Client: A proline in a loop of my target, molybdenum cofactor guanylyltransferase from Hyphomicrobiales, is surrounded by side chains from a 74-residue minibinder.

The target is: MRQGNHAGDFKGVARLPRMPLICRMTKFAGLILAGGRSSRMGGTPKALVELAGATLLQRAVDALAPQVGDLAVSLPPGLDVPDLALAVVRDEASTFEGPLAGVAAGLARASALSPRPTHLLTVPVDLPFLPGELAERLAAGIDGPDTIVFAAGPGGRAPLCALWPLSAAPRLSAFLAGAERRVGAFLAGERTGSVVFAPVGIGGRTVDPFFNINTPADLAEAAGLIGAGRPWSSRRAESGPAQ

The starting binder is: SIIDEFEEYMRRILRIFKEHAKREGTEHAKKGYRRMKKLFREFRRKKRRGEMDEDRMLLFYFRVLRLWFEYIAP

In silico complex, binder last:
Amino acid sequence: MRQGNHAGDFKGVARLPRMPLICRMTKFAGLILAGGRSSRMGGTPKALVELAGATLLQRAVDALAPQVGDLAVSLPPGLDVPDLALAVVRDEASTFEGPLAGVAAGLARASALSPRPTHLLTVPVDLPFLPGELAERLAAGIDGPDTIVFAAGPGGRAPLCALWPLSAAPRLSAFLAGAERRVGAFLAGERTGSVVFAPVGIGGRTVDPFFNINTPADLAEAAGLIGAGRPWSSRRAESGPAQ
Amino acid sequence: SIIDEFEEYMRRILRIFKEHAKREGTEHAKKGYRRMKKLFREFRRKKRRGEMDEDRMLLFYFRVLRLWFEYIAP
Repeated sequence: MRQGNHAGDFKGVARLPRMPLICRMTKFAGLILAGGRSSRMGGTPKALVELAGATLLQRAVDALAPQVGDLAVSLPPGLDVPDLALAVVRDEASTFEGPLAGVAAGLARASALSPRPTHLLTVPVDLPFLPGELAERLAAGIDGPDTIVFAAGPGGRAPLCALWPLSAAPRLSAFLAGAERRVGAFLAGERTGSVVFAPVGIGGRTVDPFFNINTPADLAEAAGLIGAGRPWSSRRAESGPAQ
Repeated sequence: SIIDEFEEYMRRILRIFKEHAKREGTEHAKKGYRRMKKLFREFRRKKRRGEMDEDRMLLFYFRVLRLWFEYIAP
């Protein structure tokens, strides 16, 4: 069995050869959406909820950082994350404006980067099973310079898991100057594409890659899937019967 | 140049489509190879005519991704 060449147990799936870094990494900026009305689970901000020894924010960073050139996070008002090595995008307006306010701020930030990216890749922080080829698969749905491409999985559409062309920024700002905040209402007036993602295998189960954590039961289910997916063998911890 | 590097990338991808079509032997896989070959020819033609820049190259990359996920790794 080959060791150290690939992370995890990727069998039967061909991996796209990596493009030169300038073509792939500098064209997409990333934004983790951790703000808005659904930003908490009980008394804890979702970004800080731990799953299998890491916060949901750290898990999102680990999934997204290899796929983008610049990575930022949209945090709820008043939340500080100590020692955060990411740029923070804040919307000083109330959380009532929803996740599109975070997207708008992220597009504004991305437009100021040098070199300037072409798109912003957004992901909600509460999706622990994001595919490693998220950016590339969404990019396959781009059919023009103004197309917004969002994900769909077995559980339906995930419209905030999306590639946004920077040209969307002024249109989104105009939309947010009104009273409407629903993501679907904005997208209805835009050129869009959707990319359907297959279920992923975790722990002998098939799972919606856009499964989201809203409740302690969701968290327990996610943790159980991760534990079941670890290789089991006759090998033991070196110091005894503990496992 | 970056455009020359992308041409070599597309050539590598085309070899993968060719080997995939040989291994699978299906009409679906062969169609993928034909479409990837046609795309590569289109890119080289535009490059020879001086009609290629980084923005157009990126659009070709999105088209490569579309063929890849349709035919190689659906």

How do they fit together?

Consultant: That proline, P17, meets binder Y9, R12, I13 and I16 from helix 1, and W68 from helix 3. Helix 3 also lays F62, L65 and F69 along the target stretch from E136 to I142. All structures and binding effects here are a prediction model's presumably reasonable guesses, not measurements. Each design is compared with the reference, the best so far.

Client: What does W68I do?

Consultant: It is predicted to weaken binding. The tryptophan spans target A14 through P17, whereas isoleucine reaches only L16, and binder Y9 loses its hydrogen bond to the P17 backbone. A broad ring probably covers this loop better. W68 stays.

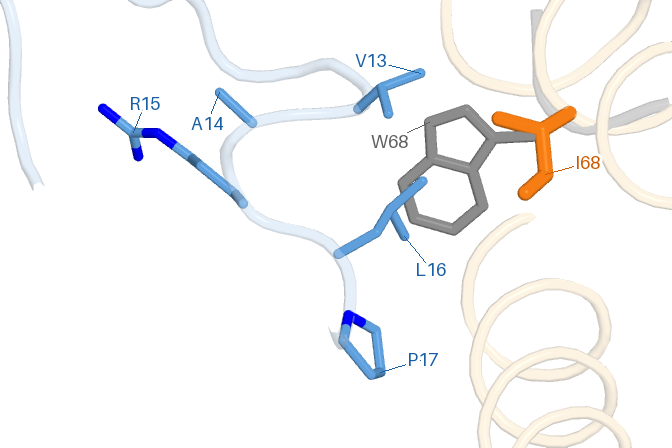
W68I beside target V13 to P17, with the old side chain gray, the new one orange and target residues blue. Each close-up shows one of several predicted models, with close polar atoms joined by dashes; some don't hold up in repeat predictions, and the text doesn't count them.

Client: And F6Y with R12Y?

Consultant: A predicted gain, so this design becomes the reference. In helix 1, position 6 moves from target M19 to I22, while position 12 still touches P17. Aromatic rings often stack well on proline, but neither substitution can be credited alone.

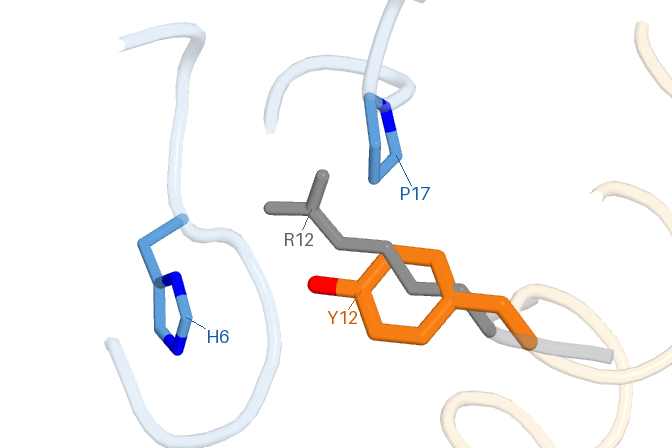
R12Y with target H6 and P17.

Client: What about F69L with A73L?

Consultant: The predicted effect is strongly negative, and neither is kept. In the reference, F69 lies against target E136 and R137, and the backbone of A73, in the binder's tail, hydrogen-bonds to R137. The variant cannot be placed reliably, so its contacts offer no explanation.

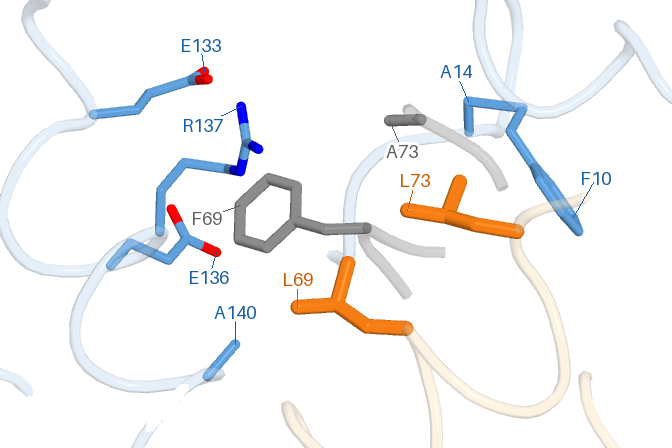
F69L and A73L with target residues including E136, R137 and A140.

Client: How does L59M fare?

Consultant: It is expected to be a stronger binder and is carried forward. Both side chains touch target G144 from helix 3. Flexible methionine may settle better against that glycine, though the contacts show no difference.

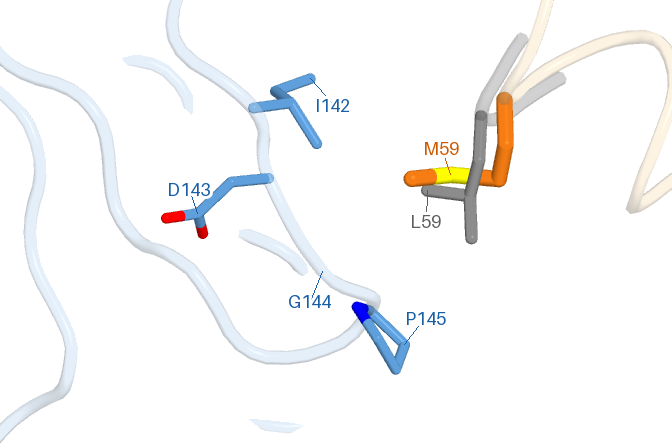
L59M beside target I142 to P145.

Client: What happens with E5D, R44K and F69Y?

Consultant: A large predicted loss, so the reference stands. Y69 hydrogen-bonds to target E136 and touches A140, but gives up phenylalanine's contact with E133. In helix 1, D5 rests on target L21, which E5 only grazes, while position 44 in helix 2 has no lasting contact either way. The added hydroxyl may be unwelcome, but its effect is not isolated.

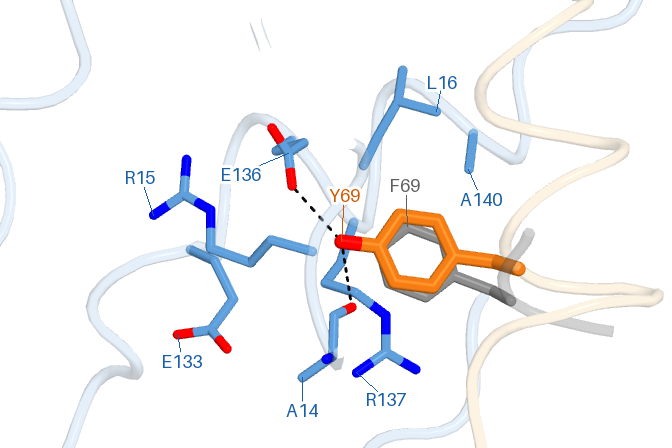
F69Y with target residues including E133, E136, R137 and A140.

Client: And Y9E with R23L?

Consultant: This pair is predicted to weaken binding and is dropped. Y9 hydrogen-bonds to the target's P17 backbone and touches M1, M19 and I22; glutamate meets only P20 and I22. Further along helix 1, L23 loses arginine's contact with target F10. The binder also shifts, and either substitution could be responsible.

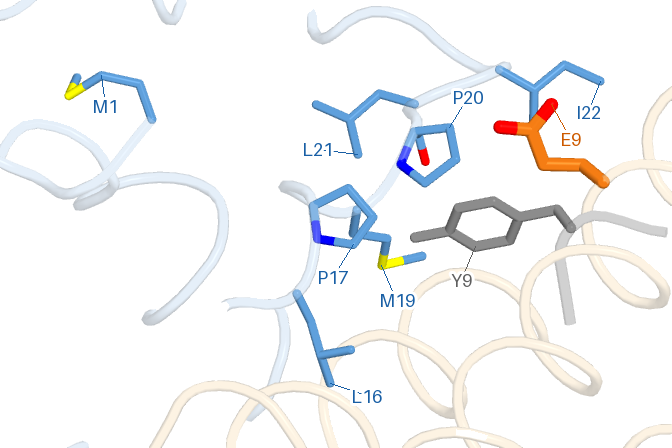
Y9E with target residues including P17, M19, P20 and I22.

Client: What of Y61F with W68F?

Consultant: That design is expected to be a much weaker binder, so both originals stay. In helix 3, F61 keeps target L16 and I22 but lacks the hydroxyl that bonds to E136. F68 remains on the target loop yet no longer reaches P17. Both losses plausibly matter.

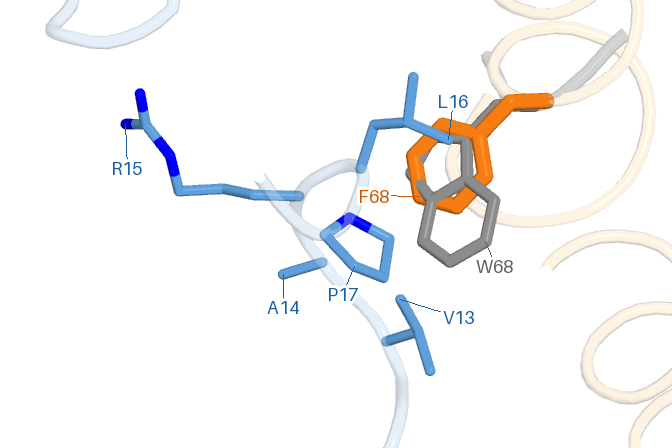
W68F beside target V13 to P17.

Client: How about I13R with R23P?

Consultant: The predicted loss is large, and neither is retained. R13 trades a nonpolar contact with target P17 for a salt bridge to E136, P23 loses target F10, and the binder changes position. Proline may also disturb helix 1. A new salt bridge does not guarantee a better design.

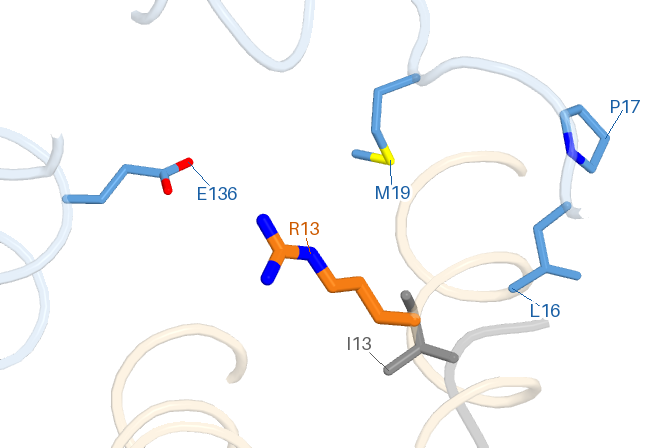
I13R with target L16, P17, M19 and E136.

Client: What does F62K do?

Consultant: It is predicted to weaken binding sharply, so F62 stays. The ring nestles among target F28, H119, A139 and I142. With lysine, no dependable arrangement emerges; burying a charge in this largely nonpolar pocket is probably costly.

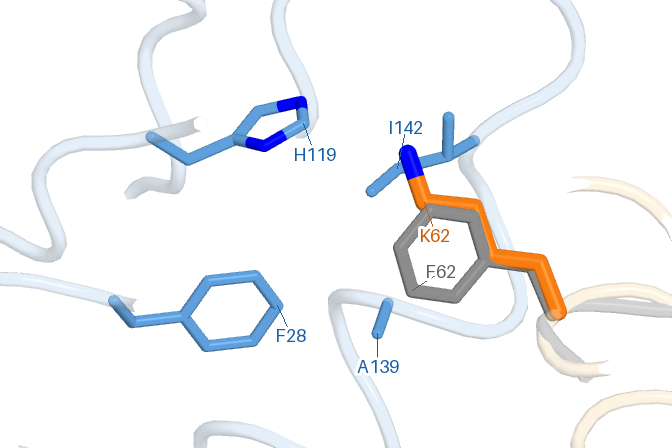
F62K, overlaid on the reference's pose, with target F28, H119, A139 and I142.

Client: And I3V, Y9W and F69Y together?

Consultant: The predicted effect is strongly negative, leaving the reference unchanged. Position 3 in helix 1 makes no consistent contact, and W9 preserves the bond to the target's P17 backbone. Y69 again bonds to target E136, while binder Y61 loses its own bond there and A73 loses its bond to R137. F69Y recurs in poor designs, making it a suspect without proving the case.

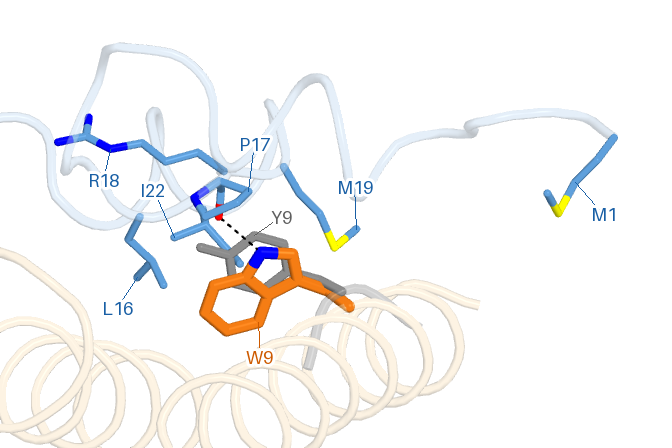
Y9W with target residues including L16, P17, M19 and I22.

Client: What comes of M57L with P74Q?

Consultant: A large predicted loss, and both are discarded. Position 57 in helix 3 still touches target M25, and the terminal residue still just brushes R137. Elsewhere, binder Y9 loses target I22, and A73 loses its bond to R137. These differences do not readily explain so large an effect.

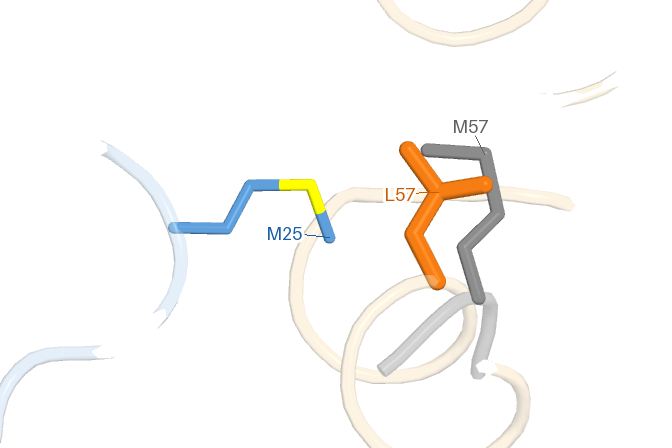
M57L beside target M25.

Client: How about I2D, R56E and V64I?

Consultant: Together they are predicted to strengthen binding, giving a new reference. D2 keeps the contact with target L21 and adds a salt bridge to R24. In helix 3, I64 rests against target L16, which the shorter valine scarcely reaches, while position 56 has no stable contact before or after. Charge pairing and fuller packing may both contribute.

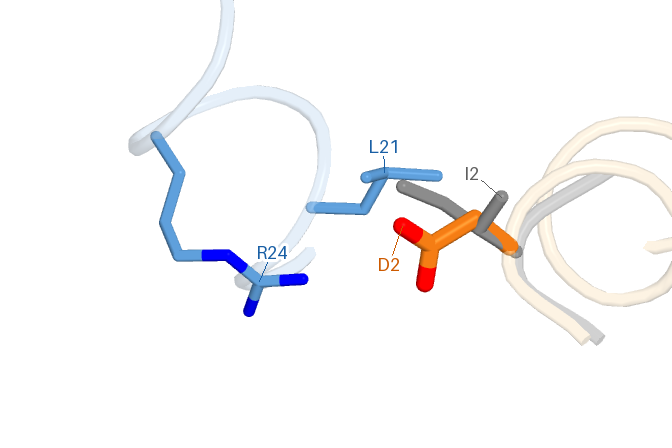
I2D with target L21 and R24.

Client: And D2R with I64Y?

Consultant: This design is expected to be a weaker binder, so D2 and I64 remain. R2 moves from target L21 to I22 and loses the salt bridge to R24, whose like charge may repel it. Y64 still touches target L16, but binder Y6 and Y9 both lose I22. Charge reversal and added bulk cannot be separated here.

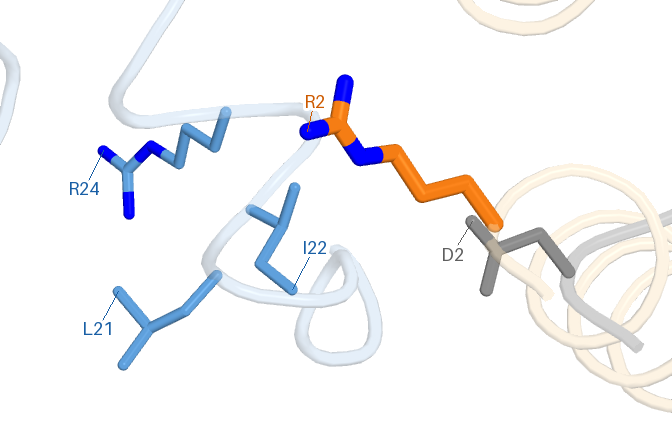
D2R with target L21, I22 and R24.

Client: What does L65A do?

Consultant: It is predicted to weaken binding greatly and is rejected. Leucine bridges target L16, E136, A139 and A140, whereas alanine reaches only A140. Binder Y61 also loses its bond to E136, and F62 its contact with target F28, suggesting that leucine supports its neighbours.

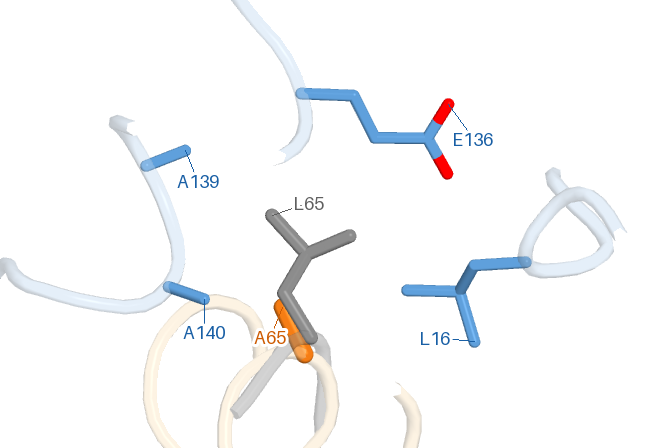
L65A with target L16, E136, A139 and A140.

Client: And F69L alone?

Consultant: A large predicted loss, so F69 stays. Leucine gives up target E136 and R137 and only skims A140, while binder Y61 and A73 lose their hydrogen bonds. The flat ring probably suits the carbon stems of those charged target residues. This substitution could by itself account for the earlier result with A73L.

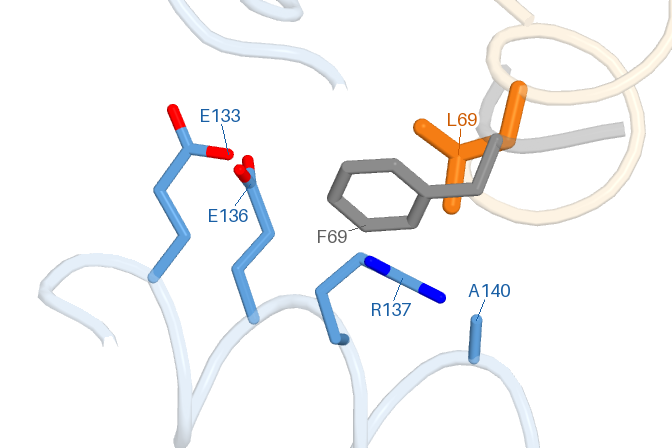
F69L with target E133, E136, R137 and A140.

Client: Which design is best overall?

Consultant: The one carrying I2D, F6Y, R12Y, R56E, L59M and V64I. It is expected to be a much stronger binder than the start, and its interface is confidently predicted.

Its sequence is: SDIDEYEEYMRYILRIFKEHAKREGTEHAKKGYRRMKKLFREFRRKKRRGEMDEDEMLMFYFRILRLWFEYIAP

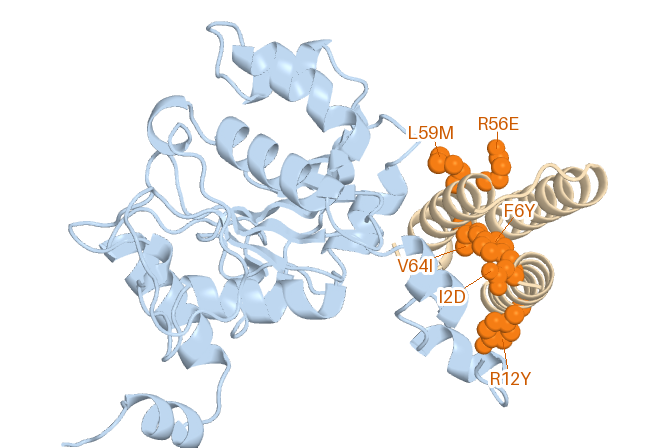
The whole final complex, with the target pale blue, the binder pale orange and side chains that differ from the start as orange spheres.

Client: So what does this target want from a binder?

Consultant: The predictions favor large hydrophobic side chains on helix 3: F62 in the pocket by target F28, L65 between target L16 and A140, W68 across the proline loop, and F69 against target E136 and R137. Single substitutions support each of these, as well as methionine at 59.

With less certainty, since the substitutions come in groups, they favor binder tyrosines at 6 and 12, hydrogen-bonding tyrosines at 9 and 61, isoleucines at 13 and 64, and an acidic residue at 2 facing target R24. They argue against smaller side chains at 65, 68 or 69 and against lysine at 62. More tentatively, they discourage charges at 9 or 13, arginine at 2 and tyrosine at 69.